Biochemist: The target is the HTH-type transcriptional regulator SinR from Tissierellia.

Target sequence: MIKIDKLGSNIKKFRSIKKLSLKELAKDIDVSPSMLSQIESGKANPSLNTLKLISKNLDVPMFTLFEEENKEAAMIVKKENRIRITSGRANSDEYQLSYDLLSPDMKGDVQLCEMKLSGFQYNSDDFNIHKGEEVAVCSLGKIELMLETGTYLLQNGDSVRIPSGTKHRWKNPGKEDCAIIFAISPPIF

Starting minibinder: SRRQRRLRRWAARLLQDAFDTYMARRARFTPLQRRVASLAYRMLQKLQADLGPSDDDPGPPMSDDELDDAEWLLNIVRGLIEQLKQ

A model of the two together, with the target as the first chain:
Amino acid sequence: MIKIDKLGSNIKKFRSIKKLSLKELAKDIDVSPSMLSQIESGKANPSLNTLKLISKNLDVPMFTLFEEENKEAAMIVKKENRIRITSGRANSDEYQLSYDLLSPDMKGDVQLCEMKLSGFQYNSDDFNIHKGEEVAVCSLGKIELMLETGTYLLQNGDSVRIPSGTKHRWKNPGKEDCAIIFAISPPIF
Amino acid sequence: SRRQRRLRRWAARLLQDAFDTYMARRARFTPLQRRVASLAYRMLQKLQADLGPSDDDPGPPMSDDELDDAEWLLNIVRGLIEQLKQ
């Protein structure tokens, strides 16, 4: 697949949708029409501030300017192409947590993830809380779900529903690796 | 509050870092890295909406729980930006 500079082409696309000429948009963002033309063709890079002005004047979120359309990538995530999300506090090296995003992005109604814990590892320093209902299944080994009200052991194959706003924490109680696959709806990002 | 202002400024620094990284490396990004960049920008846009986009537009005050969540998300974004630099 030929890689295309999406930033410049997206700016041109959304400018065309708004039916703005180069001259009109350039005036609104205080650059020359020549500079805007170079930005749209990928021959010049905007500053972050210029890009913010472009986003404002085109009435689109800035992140849309970096997106590319790929129907397969919007559907299928190969195992080797999972986004790794590292969870934890900046100053805490004791609990290095990572989980993989199994869903393609955060645009759908469901966030699907896989979390693995090594022996005796917790997923976090403190209880976690998020909006969104979570449903999890233990897919490897065994894992403890820690709630404010008690601790529950999940064997391989056991599942649980965690209501929105419920403080929770996970622990691997044994020496062998464990894992859960969990879904959150709506996505927390 | 002082904490909210610190987190807002951190979000601004991460946005600048993500932008600089994207502009320097976009021709070399893998498809995975482009997805990571898109996610990082989406998260930063949400964080700026919550924390306020600047000291001149600081948004409404946030509770300690909301600031804890924002700080957690900022750490995730930092990790995503580091993946873009690989």

Structural biologist: Every structure and binding effect we discuss is predicted by computation, not measured.

Biochemist: The first mutant changes binder methionine 23 to arginine and arginine 34 to lysine. Met23 touches target Leu7, Asn45 and Pro46, and Arg34 forms a salt bridge with target Glu68. Does this undermine what the starting design does well?

Structural biologist: Yes, it is predicted to undermine it severely. No reliable bound arrangement emerges, so there are no contacts to interpret, and either substitution could be responsible.

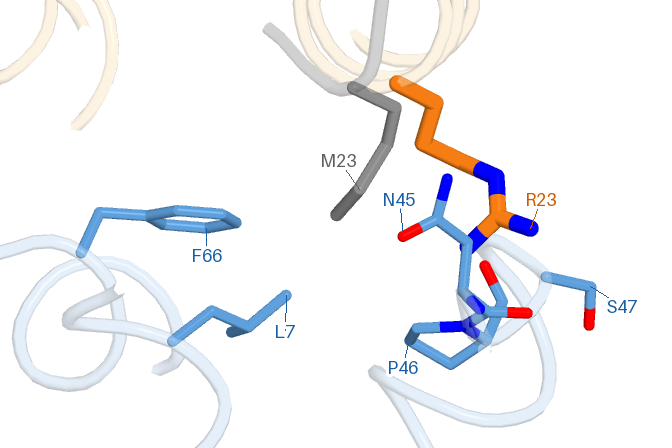
Methionine 23 to arginine, overlaid on the earlier pose near target Leu7, Asn45 and Pro46, with the old side chain gray, the new one orange and target residues blue. Each close-up shows one of several predicted models, with close polar atoms joined by dashes; the text goes by what most predictions agree on, which may be fewer bonds.

Biochemist: Binder Ser38 only grazes target Glu67. With serine 38 to arginine, does the mutant hold on as well as before?

Structural biologist: No, it is predicted to hold less well. Arginine reaches target Phe66 and Glu67 and forms a salt bridge with Glu68, but binder Arg34 stops resting against that glutamate. The two arginines may compete.

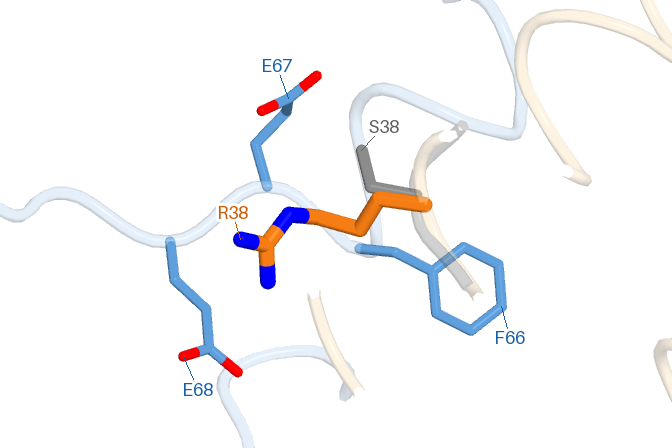
Serine 38 to arginine, with target Phe66, Glu67 and Glu68.

Biochemist: Binder Phe19 lies against target Ser47, Leu48 and Leu51. Is phenylalanine 19 to histidine likely to strengthen binding?

Structural biologist: Yes, the predicted gain is large, and this becomes the running best. Histidine keeps those contacts and adds hydrogen bonds to the backbone of target Pro46 and Leu48. Nearby, binder Tyr22 and Met23 gain hydrogen bonds to target Asp5 and Asn45. A compact polar ring probably satisfies backbone groups that phenylalanine cannot.

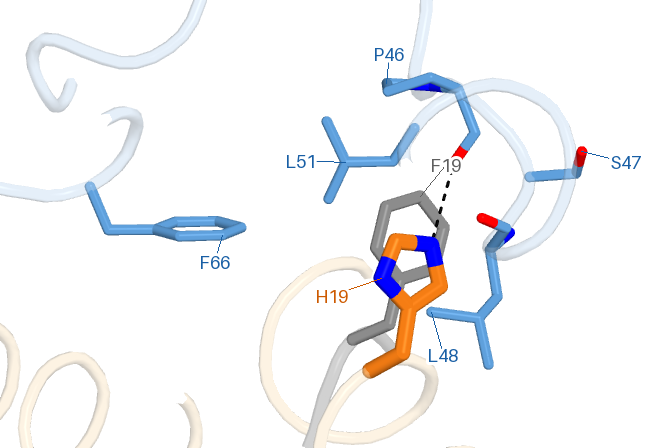
Phenylalanine 19 to histidine, with target Pro46, Ser47, Leu48 and Leu51.

Biochemist: In the binder's third helix, Asp65 forms a salt bridge with target Lys167. How does aspartate 65 to glutamine affect recognition?

Structural biologist: Predicted recognition is essentially the same, so the running best stays. Glutamine trades the salt bridge for contact with target Ile129, suggesting that the charge pair is dispensable.

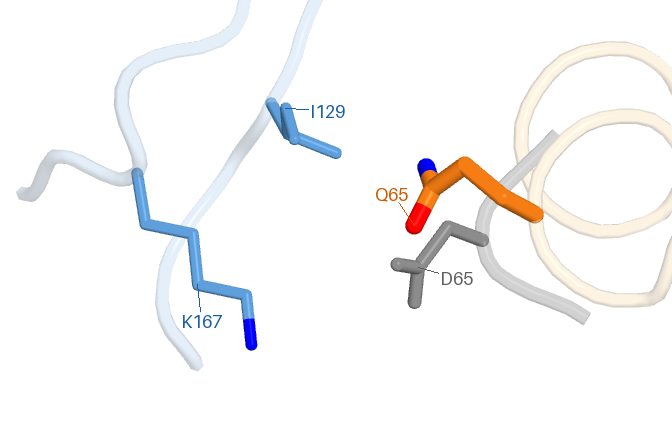
Aspartate 65 to glutamine, with target Ile129 and Lys167.

Biochemist: Binder His19 bonds to the backbone of target Pro46 and Leu48. What does histidine 19 to tyrosine mean for target engagement?

Structural biologist: Much weaker engagement is predicted. Tyrosine reaches target Phe66 and keeps the Pro46 bond but loses the one to Leu48. Binder Tyr22 and Met23 also lose their hydrogen bonds, so the longer ring may nudge the first helix out of place.

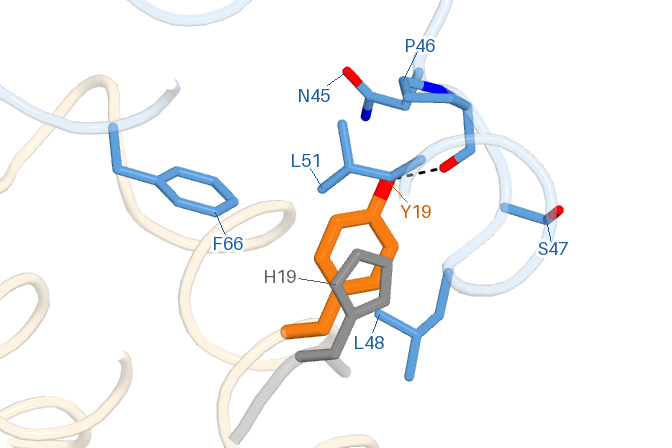
Histidine 19 to tyrosine, with target Pro46, Leu48 and Phe66.

Biochemist: Binder Met23 now touches target Asn45 and Pro46, and binder Arg34 touches target Ile4 and Asp5. Do methionine 23 to leucine and arginine 34 to tryptophan undermine the running best?

Structural biologist: Yes, the predicted loss is large. Leucine touches target Asn45 but loses the hydrogen bond there and the Pro46 contact, while tryptophan moves to target Lys6 and Phe66. Either rearrangement could be costly.

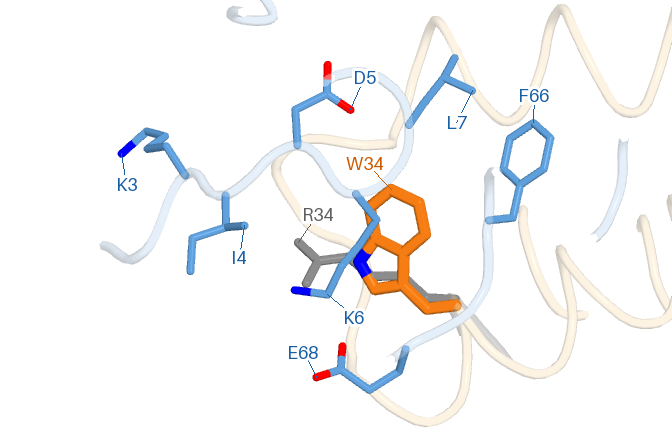
Arginine 34 to tryptophan, with target Ile4, Asp5, Lys6 and Phe66.

Biochemist: In the second helix, binder Tyr41 rests on target Phe63 and Phe66. Does the tyrosine 41 to methionine mutant hold on as well?

Structural biologist: Yes, about as well in the prediction, though it is not carried forward. Methionine covers both rings, so hydrophobic bulk may matter more here than aromaticity.

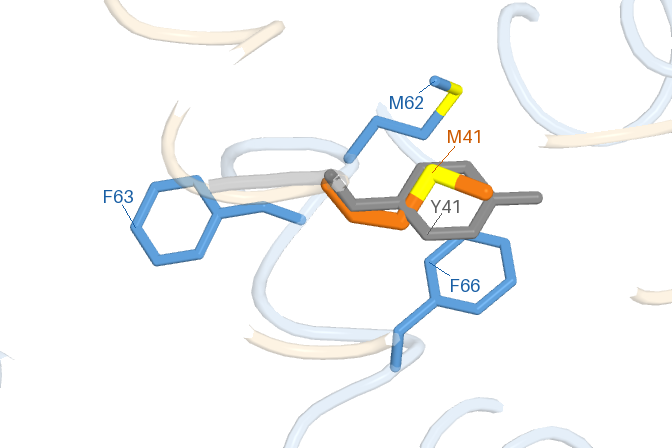
Tyrosine 41 to methionine, with target Met62, Phe63 and Phe66.

Biochemist: Binder Met23 sits on target Asn45 and Pro46, while binder Gln45 touches target Pro61 and bonds to the Met62 backbone. Are methionine 23 to threonine and glutamine 45 to methionine likely to strengthen binding?

Structural biologist: No, they are predicted to weaken it greatly. Threonine touches only target Asn45, and the new methionine meets target Met62 without a hydrogen bond. Both sites lose a polar link, which may explain the drop, but their shares cannot be separated.

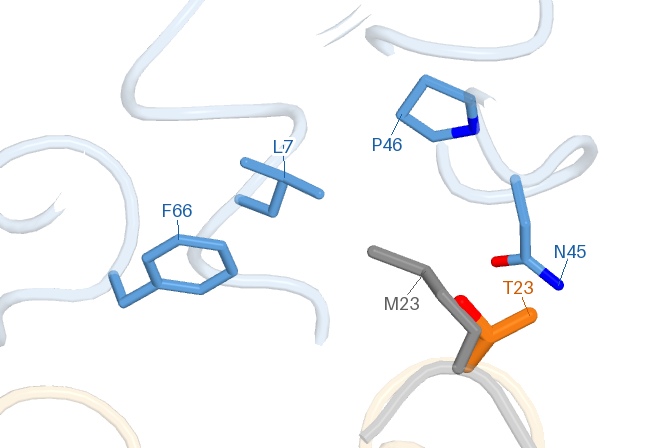
Methionine 23 to threonine, with target Asn45 and Pro46.

Biochemist: Binder Leu39 nestles among target Ile83, Met106 and Phe189, and binder Arg78 skims target Gly88, Arg89 and Ala90. Help me understand how leucine 39 to valine with arginine 78 to threonine affects recognition.

Structural biologist: Predicted recognition suffers badly, and the binder sits differently. Valine meets target Phe63, Phe66 and Glu67, while threonine has no lasting contact. Shortening leucine may remove an anchor, although this pair does not isolate that effect.

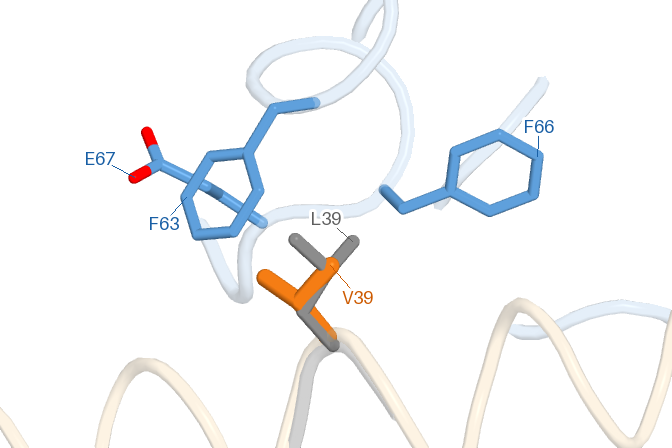
Leucine 39 to valine, with the old binder overlaid on the new pose near target Phe63, Phe66 and Glu67.

Biochemist: Binder Arg35 bonds to the backbone of target Asn81 and Pro104 and leans on Ile83. Predict the consequence of arginine 35 to methionine for engagement.

Structural biologist: I expect much weaker engagement. Methionine keeps the contact with target Ile83 but loses both hydrogen bonds. Arginine probably serves as a tether between two target loops, which a nonpolar chain cannot replace.

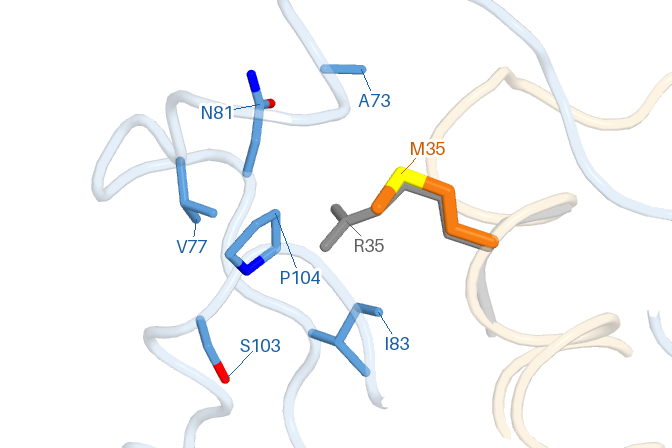
Arginine 35 to methionine, with target Asn81, Ile83 and Pro104.

Biochemist: Binder Arg34 lies against target Ile4 and Asp5. Does arginine 34 to alanine alone undermine the running best?

Structural biologist: Yes, predicted binding is weaker. Alanine makes no persistent target contact, probably because it is too short to reach that loop.

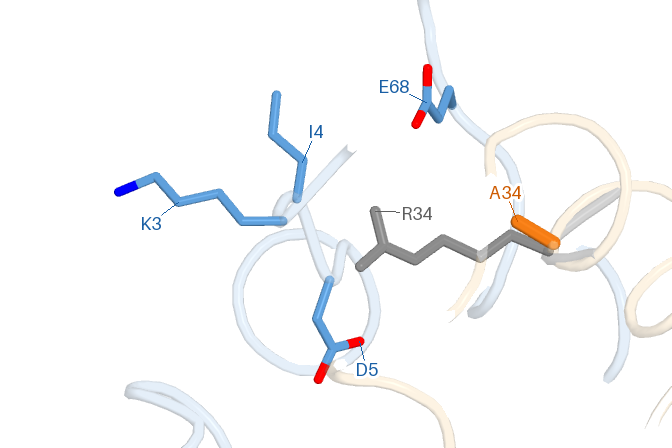
Arginine 34 to alanine, with target Ile4, Asp5 and Glu68.

Biochemist: Binder Ala27 has no regular partner on the target. Does the alanine 27 to methionine mutant hold on as well?

Structural biologist: No, its modelled hold is weaker. Methionine reaches target Asp5, but binder Gln45 loses its contact with target Pro61 and its bond to the Met62 backbone. That distant loss may outweigh the added contact.

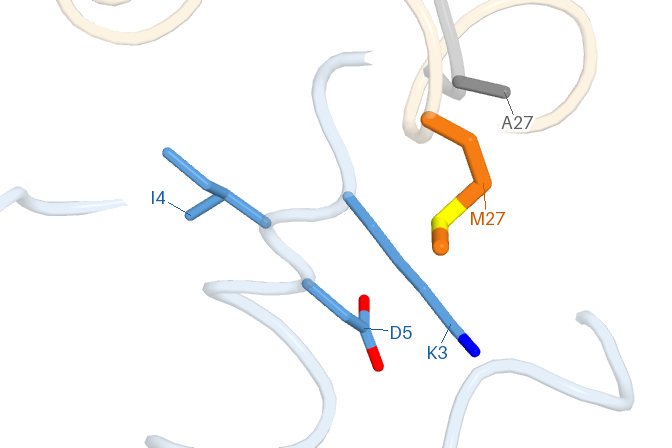
Alanine 27 to methionine, with target Lys3, Ile4 and Asp5.

Biochemist: Binder Lys46 touches target Ile188, and binder Gln83 bonds to the backbone of target Arg84. Are lysine 46 to phenylalanine and glutamine 83 to aspartate likely to strengthen binding?

Structural biologist: No, computed binding is far weaker. The binder cannot be placed with confidence, so contacts cannot tell us why or which substitution matters.

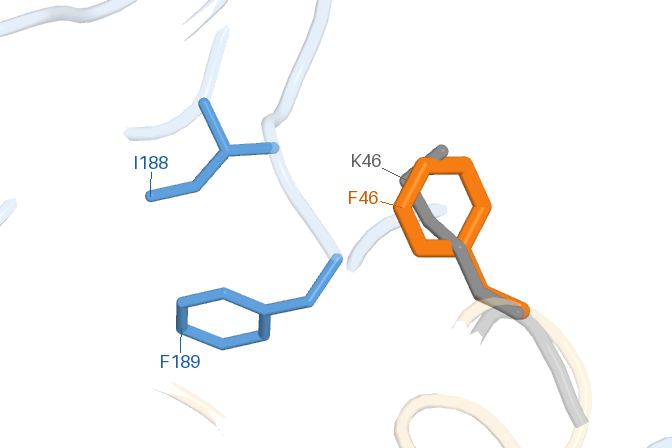
Lysine 46 to phenylalanine, overlaid on the earlier pose near target Ile188 and Phe189.

Biochemist: Binder Arg42 contacts target Phe63, Met106 and Phe189, bonding to the backbone of the latter two. What does arginine 42 to tryptophan do to recognition?

Structural biologist: It looks essentially unchanged in the prediction, and arginine stays. Tryptophan keeps the same neighbours without the hydrogen bonds, so its broad ring may compensate through packing.

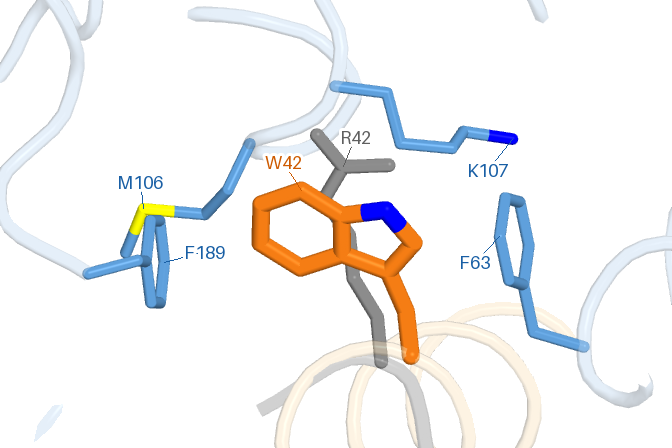
Arginine 42 to tryptophan, with target Phe63, Met106 and Phe189.

Biochemist: Binder His19 bonds to target Pro46 and Leu48, and binder Met43 touches target Phe189. What engagement do you predict for histidine 19 to tyrosine with methionine 43 to leucine?

Structural biologist: Far weaker engagement is expected. Leucine retains target Phe189, while tyrosine again loses the bond to target Leu48 and disturbs binder Tyr22 and Met23. Tyrosine alone gives a similar result, so it probably suffices to explain this one.

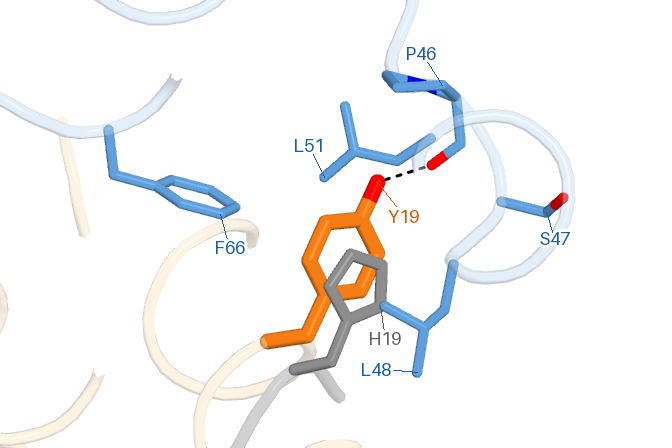
Histidine 19 to tyrosine, with target Pro46, Leu48, Leu51 and Phe66.

Biochemist: Binder Gln45 touches target Pro61 and bonds to the Met62 backbone. Does glutamine 45 to glutamate undermine what the running best does well?

Structural biologist: No, it is predicted to build on it, and becomes the new running best. Glutamate rests against target Pro61 and Met62 and bonds to the backbones of both Met62 and Phe63. Its two oxygens probably suit consecutive backbone NH groups. Binder Ser38 also gains a bond to the backbone of target Phe63.

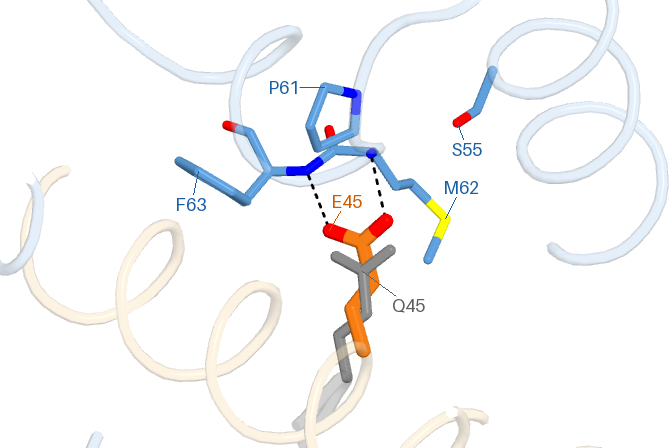
Glutamine 45 to glutamate, with target Pro61, Met62 and Phe63.

Biochemist: Binder Arg35 links target Asn81 and Pro104, while binder Asn75 just brushes target Ser87. With arginine 35 to tryptophan and asparagine 75 to alanine, does the mutant hold on as well?

Structural biologist: No, its predicted hold is far weaker. Tryptophan spreads over target Ile83, Leu101, Pro104 and Asp105 without either backbone bond, and alanine has no stable contact. The methionine mutant at 35 points to those lost bonds, though alanine may contribute.

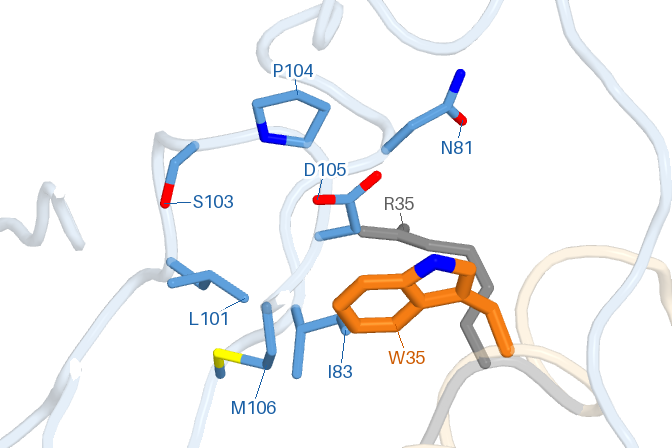
Arginine 35 to tryptophan, with target Asn81, Ile83, Leu101 and Pro104.

Biochemist: Binder Ser38 bonds to the backbone of target Phe63, and binder Leu73 touches target Phe189. Are serine 38 to valine and leucine 73 to lysine likely to strengthen binding?

Structural biologist: Yes, predicted binding improves, and both are carried forward. Valine fits against target Phe66 and Glu67, and lysine bonds to the backbone of target Ile188. Unlike arginine, valine may fill this space without crowding binder Arg34, but neither substitution can be credited alone.

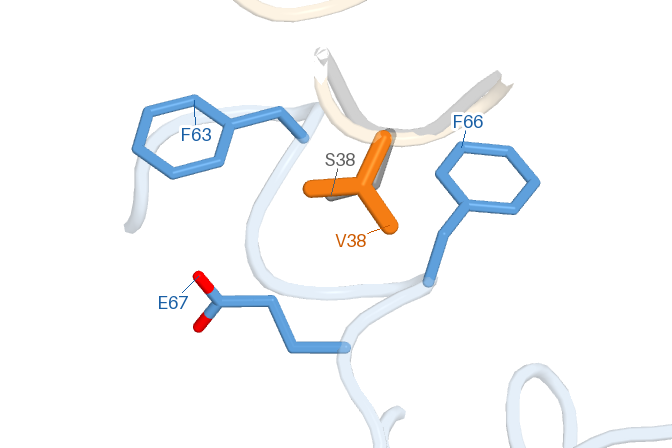
Serine 38 to valine, with target Phe63, Phe66 and Glu67.

Biochemist: Which design ranks best overall?

Structural biologist: The one combining His19, Val38, Glu45 and Lys73. Its interface is confidently modelled, and it is predicted to bind far better than the start.

Its sequence: SRRQRRLRRWAARLLQDAHDTYMARRARFTPLQRRVAVLAYRMLEKLQADLGPSDDDPGPPMSDDELDDAEWKLNIVRGLIEQLKQ

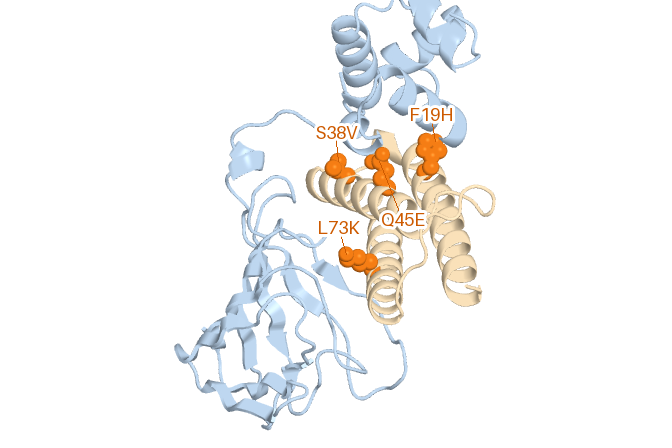
The whole final complex, with the target pale blue, the binder pale orange and side chains that differ from the start as orange spheres.

Biochemist: What does this target want from a binder?

Structural biologist: The predictions favor side chains that hydrogen-bond to its backbone: histidine at binder position 19 for target Pro46 and Leu48, arginine at 35 for target Asn81 and Pro104, and glutamate at 45 for target Met62 and Phe63.

Around these, they favor covering hydrophobic surface. Tyrosine or methionine at binder position 41 suits target Phe63 and Phe66, and arginine or tryptophan at 42 suits target Phe63 and Met106. They also favor keeping binder Arg34 and adding Val38 with Lys73. Binder Met23 and Leu39 look worth keeping, though that evidence comes only from paired substitutions.

They disfavor larger rings at binder position 19, losing the backbone bonds at 35, alanine at 34, arginine at 38 and methionine at 27. An extra contact seems a poor bargain when it disturbs an existing one.